# Mutants of a minibinder against cyclopentanol dehydrogenase

Target, cyclopentanol dehydrogenase: MRLEGKVALISGGARGMGAAEAKLFSREGAKVVIADVLEAEGRQTEAEINEMGGDAIFVTLDVTKQSDWDAAISKTIEQFGKLDVIVNNAGIASRVSIEETTVEEWDRILDINSKGVFLGTKAAIIQMKSQGAGGSVINISSISGNVGQDTVAAAYNASKGAVRIFSKSAAIQYARGYKGQHDPSWADSDSHDPSRLGRR

Starting minibinder: MPVDVIEEAAREYYKENGEGVRHLLLPVINVPPDGDDLEVPYEVVFVAIDDDGEVSVLVIPGASDEEEERRIKEFLKKNKVR

In silico complex, binder last:
């Protein structure tokens, strides 16, 4: 099993692709935390995984609220003893034109798709560093974060672009010696303190 | 690797459901254990579904934005992705 003994938290895990990820993670041997605002669907996915012989819990999580992230991590540690993987999967789509995009819709898209990823990454890195065993943060972006399109709202492109560049910076800041080279070796011997990179 | 499981989950989901996002770009942040340097601290994984519903995957170990864009464009062209 590719994920035997791993503990993974999946935001937006109650339905859709997030639920598919949670189920396959469990089939691969992971213990899974299904995190979502959709309590009924999340409890159903939790039950399905456990009925199939997996090991899952559901936690309520609004990805835009730091306190919800803190509680979700605490529950993960209480139940499974560690965190190895976060999948920042929660997100919303939009197809509204620029002139029809209200400030409220703009804010909502960025809060969920961008701030939610930031908060999830922050929570994961804090916990993984305290554990000292490493881990992975997997952020769900899109080609919409790389190219302009006429099939989605520009706010959606902006939100996925933020995820893309944020993830690159986070990786550099927390990877000792790495300077964004393709080479698997870490290159920057001067960057032994990730907190110093984050102050700029 | 956990990202390989996400690739497979996306493949299964899109084959079953057929509609929605035709591609994913998955930044992966690898956090090293204390005392270790990672060989690959950052990856971009691109998952694409062509017009025939076939799923293809491209893994891009940390590269410049120009190199990522170039490789994704070549990949989309070769795999007939919308």
């Amino acid at each position: 099993m590719r994920l035997e003994g791993k503990v993974a938290l999946i935001s937006g895990g109650a339905r859709g692709m997030g639920a598919a990820e949670a189920k396959l993670f469990s089939r691969e041997g992971a213990k899974v935390v299904i995190a979502d605002v959709l309590e009924a669907e999340g409890r159903q996915t939790e039950a399905e995984i456990n009925e199939m012989g997996g090991d899952a819990i559901f936690v309520t999580l609004d990805v835009t609220k730091q306190s919800d992230w803190d509680a979700a991590i605490s529950k993960t540690i209480e139940q499974f003893g560690k965190l190895d993987v976060i999948v920042n999967n929660a997100g919303i789509a939009s197809r509204v034109s620029i002139e029809e995009t209200t400030v409220e819709e703009w804010d909502r898209i960025l809060d969920i798709n961008s701030k939610g990823v930031f908060l999830g990454t922050k929570a994961a890195i804090i916990q993984m560093k305290s554990q000292g065993a490493g881990g992975s943060v997997i952020n769900i972006s899109s080609i919409s974060g790389n190219v302009g399109q006429d099939t989605v709202a520009a706010a959606y492109n902006a939100s996925k672009g933020a995820v893309r560049i944020f993830s690159k910076s986070a990786a550099i800041q927390y990877a000792r010696g790495y300077k964004g080279q393709h080479d698997p070796s870490w290159a920057d011997s001067d960057s032994h303190d990730p907190s110093r990179l984050g102050r700029r | 690797m956990p990202v390989d499981v996400i690739e497979e989950a996306a493949r299964e989901y899109y084959k079953e459901n057929g509609e929605g996002v035709r591609h994913l770009l998955l930044p992966v942040i690898n956090v090293p254990p204390d005392g270790d340097d990672l060989e690959v601290p950052y990856e971009v994984v691109f998952v694409a579904i062509d017009d025939d519903g076939e799923v293809s995957v491209l893994v891009i170990p940390g590269a410049s934005d120009e190199e990522e864009e170039r490789r994704i464009k070549e990949f989309l062209k070769k795999n007939k992705v919308r």

All structures and binding effects here were computed rather than measured, and experiments might show otherwise.

## D to E at position 65

In the starting design, the first incumbent, loop residue D65 formed a salt bridge with target K168. Introducing glutamate had no predicted effect on binding, and the mutation was not kept. E65 only grazed K168, suggesting that the bridge was dispensable.

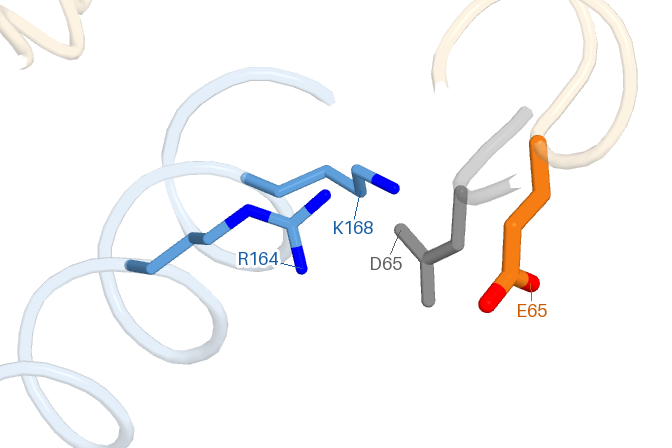
D to E at position 65, with the old side chain gray, the new one orange, and target R164 and K168 blue. Each close-up shows one of several predicted models, with close polar atoms joined by dashes; the description keeps to bonds found in a majority of the models.

## V to I at position 5

V5, in the binder's first helix, lay against target R2, L3, L24, F25 and E28. In the model, isoleucine left the interface about as strong, so valine stayed. The extra methylene reached no new partners.

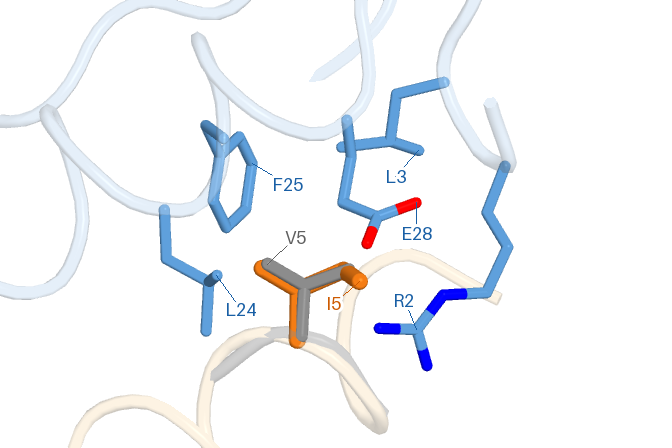
V to I at position 5, with target R2, L3, L24, F25 and E28.

## Y to F at position 13, D to A at position 37

Binder Y13 covered target G16, M17 and A20, while loop residue D37 paired with target R176. The mutations were predicted to be neutral and were dropped. F13 kept the same partners and A37 lost the salt bridge, so neither hydroxyl nor charge seemed essential.

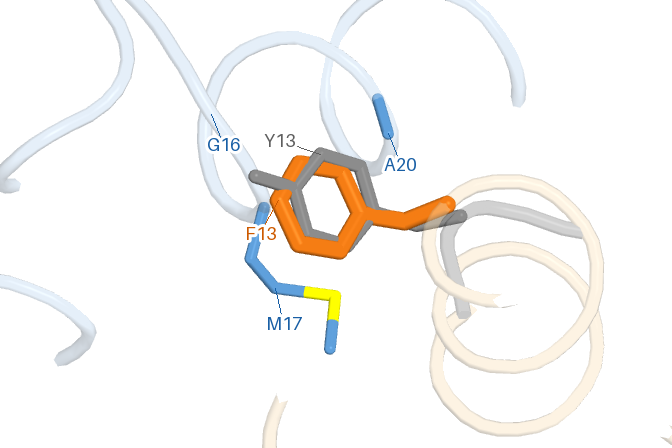
Y to F at position 13, with target G16, M17 and A20.

## P to E at position 27

P27, in the binder's first strand, shared a backbone hydrogen bond with target N139 and touched S141 and S167. In the glutamate mutant, the predicted interaction was strengthened, making it the incumbent. E27 kept those contacts, packed against N139 and added a salt bridge to target R164. The gain could reflect that charge pair or the removal of proline, which lacks an amide hydrogen and fits strands poorly.

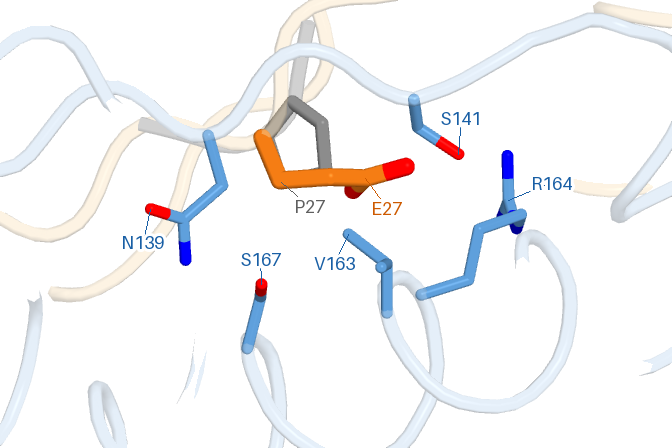
P to E at position 27, with target N139, S141, R164 and S167.

## E to K at position 12, H to F at position 23, N to T at position 30

Binder E12 formed a salt bridge with target R27, H23 touched target I143, and N30 hydrogen-bonded to target S136. The predicted outcome was unchanged affinity, and the incumbent stood. F23 still met I143, T30 lost the hydrogen bond, and K12 faced a like charge. Both polar contacts appeared expendable, unless the mutations offset one another.

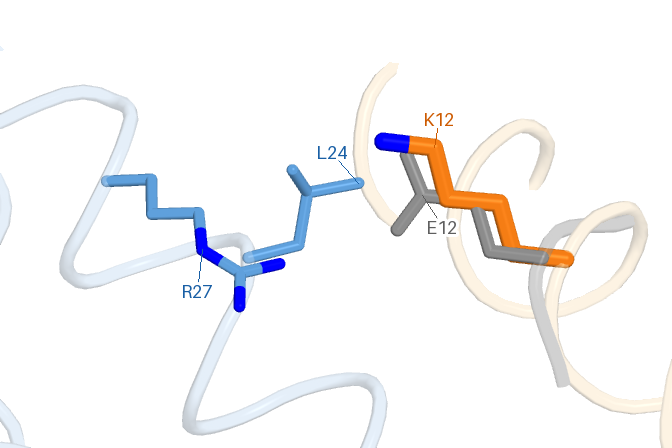
E to K at position 12, with target L24 and R27.

## P to D at position 41, E to D at position 74

Binder loop residue P41 rested on target A175, while E74, in the second helix, had no stable target partner. Introduced together, the mutations had no computed effect on binding and were discarded. D41 only skimmed the target around A175, suggesting that the proline's packing mattered little.

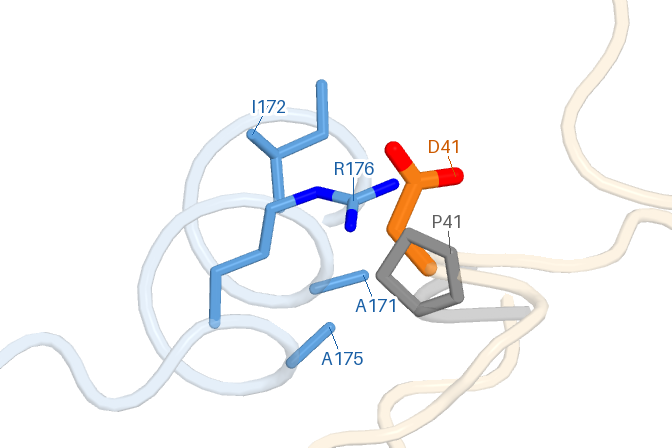
P to D at position 41, with target A171, I172, A175 and R176.

## N to R at position 30, D to E at position 65

Binder N30 hydrogen-bonded to target S136, and D65 paired with target K168. The model indicated that the mutations left interface strength intact, and neither was adopted. Both interactions faded to marginal contacts, again implying minor roles.

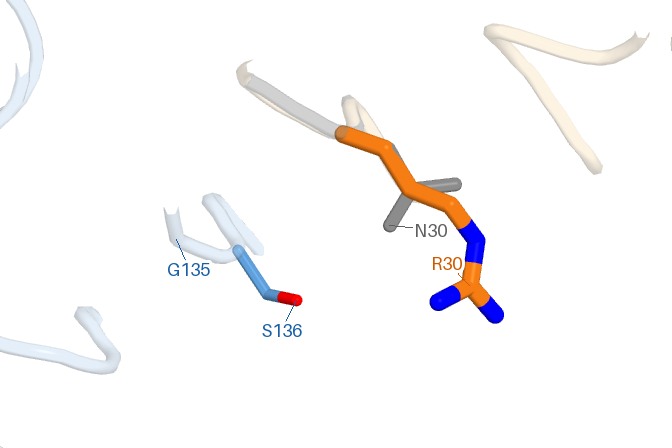
N to R at position 30, with target G135 and S136.

## M to D at position 1, E to Q at position 27, Y to P at position 42

Binder M1 grazed target R2 and L3, and E27 paired with target R164. Y42, in the binder's second strand, lay on target S167, K168 and A171. The combination was neutral for predicted binding and was not kept. Q27 retained the backbone hydrogen bond without the salt bridge, and P42 packed only against A171. The earlier gain at position 27 therefore probably owed more to replacing proline than to adding charge.

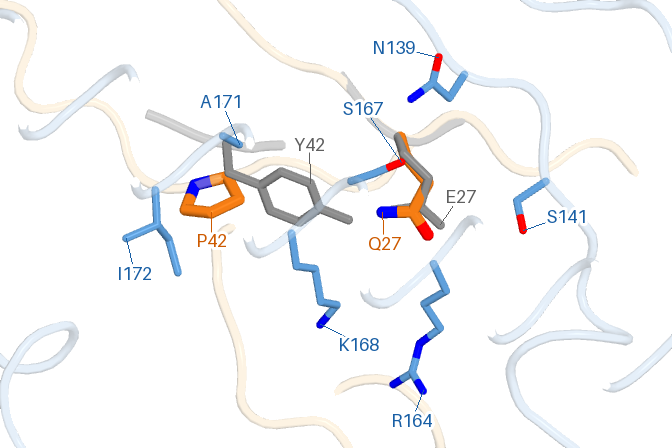
E to Q at position 27 and Y to P at position 42, with target N139, R164, S167, K168 and A171.

## Y to F at position 13, F to Y at position 46

Binder Y13 contacted target G16, M17 and A20, and second-strand F46 contacted target I143. In this mutant the modelled interaction was preserved, and the incumbent remained. Both rings kept their partners, apparently indifferent to a hydroxyl.

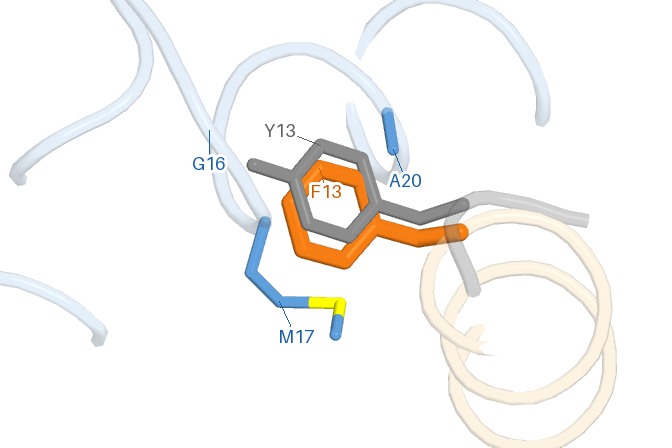
Y to F at position 13, beside target G16, M17 and A20.

## L to P at position 26, D to E at position 37, Y to N at position 42

Binder L26 lightly touched target strand residues I138 to I140, D37 met target R176, and Y42 met target S167, K168 and A171. The predicted outcome was a large loss of affinity, and the mutant was rejected. It could not be placed reliably on the target, leaving no contacts to interpret. Since positions 37 and 42 had tolerated other mutations, disruption of strand pairing by P26 was a plausible but unproven cause.

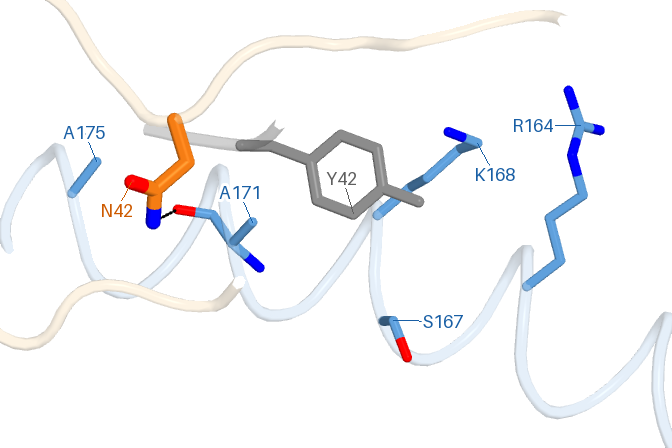
Y to N at position 42, with target S167, K168 and A171.

## D to P at position 37

Binder D37 leaned against target R176. Introducing proline had no predicted effect on binding, so aspartate stayed. P37 only brushed target A175, and binder L38 lost its backbone hydrogen bond to that residue, suggesting that this stretch of loop contributed little.

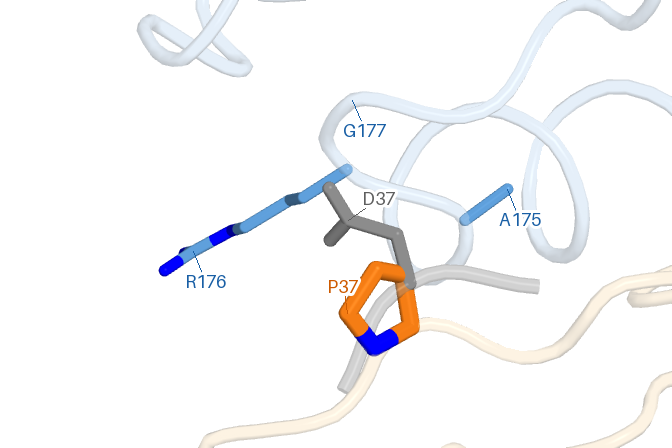
D to P at position 37, with target A175, R176 and G177.

## L to H at position 25, N to R at position 30, D to G at position 65

Binder L25 shared a backbone hydrogen bond with target S141 and packed against S141, S142 and R164. Binder N30 and D65 engaged target S136 and K168, respectively. In the model, the mutations strengthened the interface, and all three entered the incumbent.

H25 kept leucine's contacts and added hydrogen bonds to target S141, N146 and the S142 backbone. R30 and G65 gave up their predecessors' interactions, while binder E27 gained a salt bridge to K168. Histidine, whose ring can donate and accept hydrogen bonds, probably suited this polar patch better, although it was not tested alone.

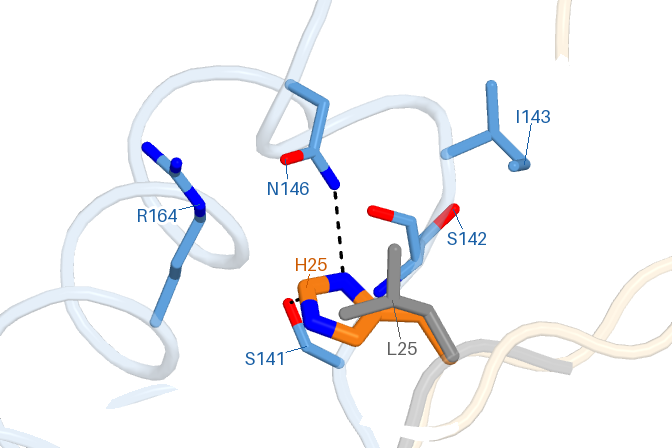
L to H at position 25, with target S141, S142, N146 and R164.

## R to I at position 30, V to H at position 31, L to I at position 76

Binder V31 nestled against target M128, G134 and G135, with a backbone hydrogen bond to G135. Binder R30 grazed G135, and L76 touched target I143. The mutations were predicted to be strongly unfavorable and were rejected. H31 lost both the packing and the hydrogen bond, whereas I30 stayed peripheral and I76 kept its partner. The larger, more polar histidine probably fitted valine's site poorly, though the other mutations may have contributed.

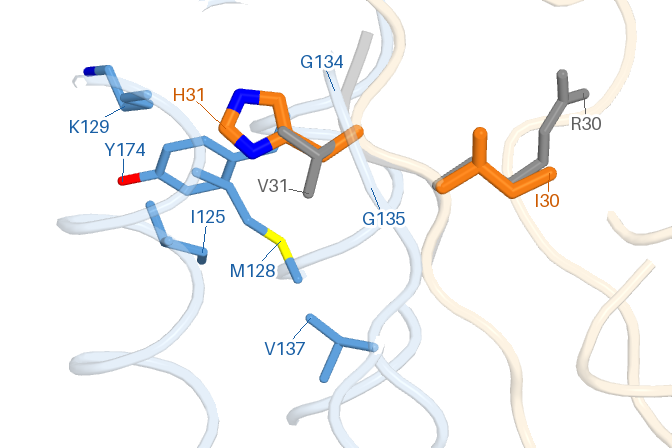
V to H at position 31 and R to I at position 30, with target M128, G134, G135 and Y174.

## Y to K at position 13, I to V at position 72

Binder Y13 lay on target G16 and A20, and second-helix I72 brushed target N146 and R164. The mutant preserved the predicted interaction and was not adopted. K13 covered target G16, M17 and A20, and V72 settled against N146. Lysine's aliphatic stem may have stood in for the ring.

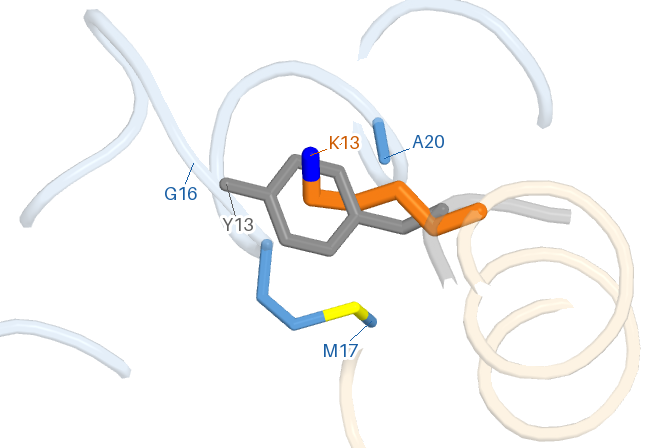
Y to K at position 13, with target G16, M17 and A20.

## H to L at position 23, G to N at position 62

Binder H23 touched target I143, while loop residue G62 had no lasting target contact. The predicted outcome was a gain of affinity, and this mutant became the incumbent. L23 stayed on I143. N62 made no stable contact itself, but binder Y42 and the A63 backbone gained hydrogen bonds to target K168. A better hydrophobic match, a reshaped loop or both could have been responsible.

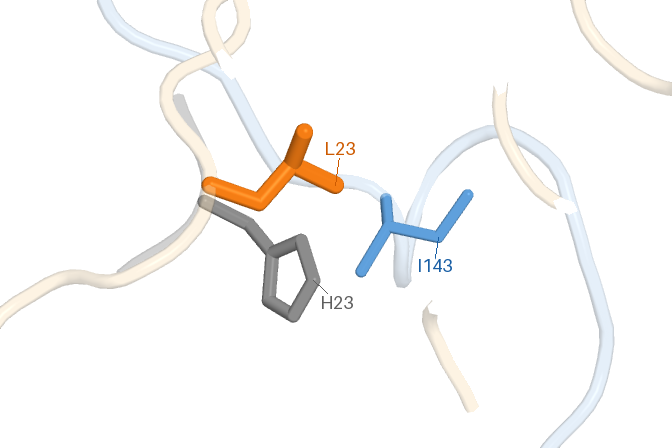
H to L at position 23, with target I143.

## M to D at position 1, H to L at position 25, Y to P at position 42

Binder M1 grazed target R2 and L3, and H25 hydrogen-bonded to target S141, S142 and N146. Binder Y42 packed along the target helix and hydrogen-bonded to its K168. Introduced together, the mutations severely impaired predicted binding and were rejected.

L25 kept the backbone bond to S141 and touched target I143, but lost the other hydrogen bonds. Both hydrogen bonds to K168 also vanished. D1 and P42 had been tolerated earlier, which pointed to the loss of histidine, although Y42 might have become more important since then.

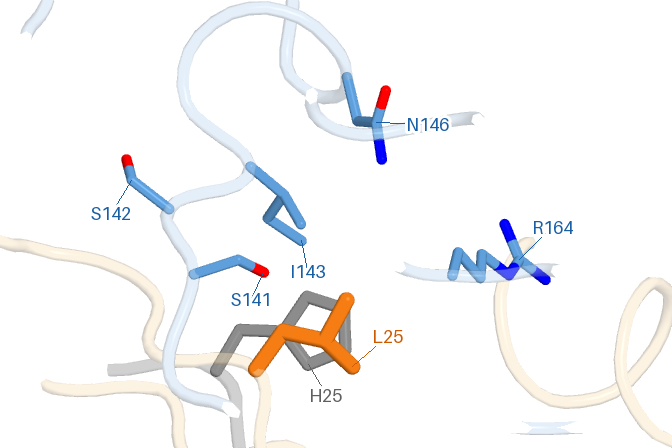
H to L at position 25, with target S141, S142, I143 and N146.

## M to S at position 1

The binder's terminal M1 scarcely reached target R2 and L3. According to the model, serine left the interface intact, and the incumbent stood. S1 only brushed L3, consistent with a peripheral role.

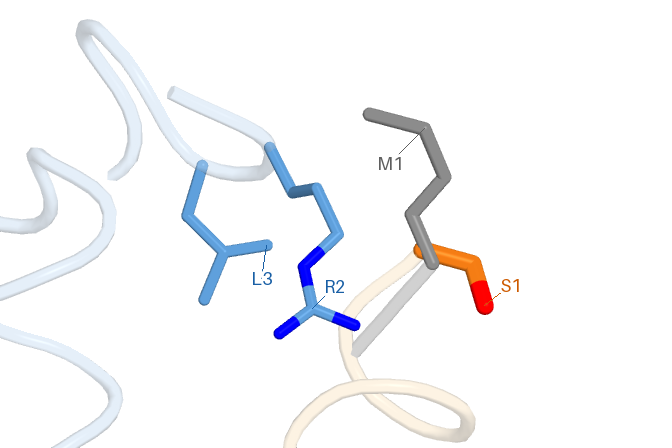
M to S at position 1, with target R2 and L3.

## I to P at position 29

Binder strand residue I29 shared a backbone hydrogen bond with target V137 and packed among V137, S167, A170 and A171. Proline was unfavorable for predicted binding and was rejected. P29 retained a backbone bond but no longer reached A170. Reduced hydrophobic packing and proline's poor fit in strands were both plausible causes.

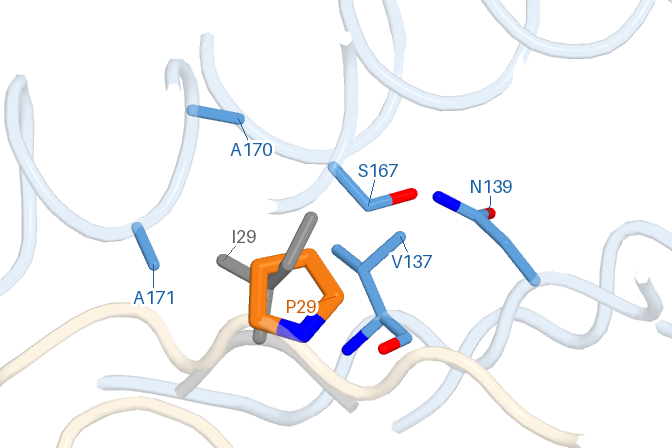
I to P at position 29, with target V137, S167, A170 and A171.

## The final design and what the predictions favored

Best design: MPVDVIEEAAREYYKENGEGVRLLHLEVIRVPPDGDDLEVPYEVVFVAIDDDGEVSVLVIPNASGEEEERRIKEFLKKNKVR

This design carried L23, H25, E27, R30, N62 and G65, and was predicted to bind far better than the starting minibinder, with a confidently modelled interface.

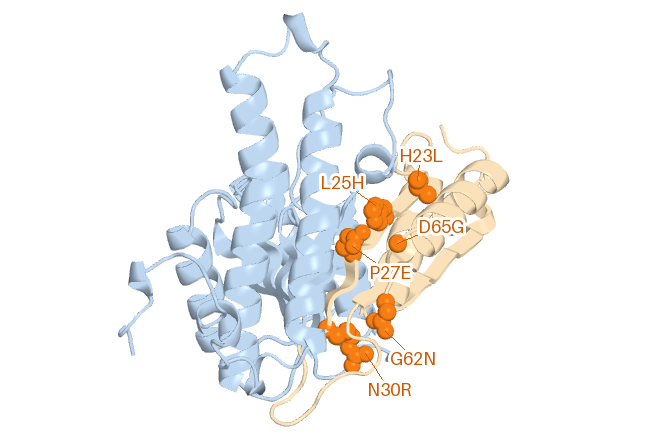
The final complex, with the target pale blue, the binder pale orange and the mutated side chains as orange spheres.

The predictions favored a binder strand whose positions 25, 27, 29 and 31 paired with the backbone of target S141, N139, V137 and G135. The preferred side chains appeared to be a hydrogen-bonding histidine at 25, glutamate or glutamine at 27, a hydrophobic isoleucine at 29 and a compact valine at 31.

Around that strand, binder P2, V5 and I6 supplied nonpolar packing near target F25, and binder L23 and L76 covered target I143. Binder Y42 and the A63 backbone hydrogen-bonded to target K168, while acidic E68 and E69 on the binder paired with target R164.

Mutants altering binder positions 1, 12, 13 and 41 generally changed little, and the polar contacts at 30, 37 and 65 seemed expendable. The predictions argued against proline at 27 and 29 and, from combined mutations only, against proline at 26, leucine at 25 and histidine at 31.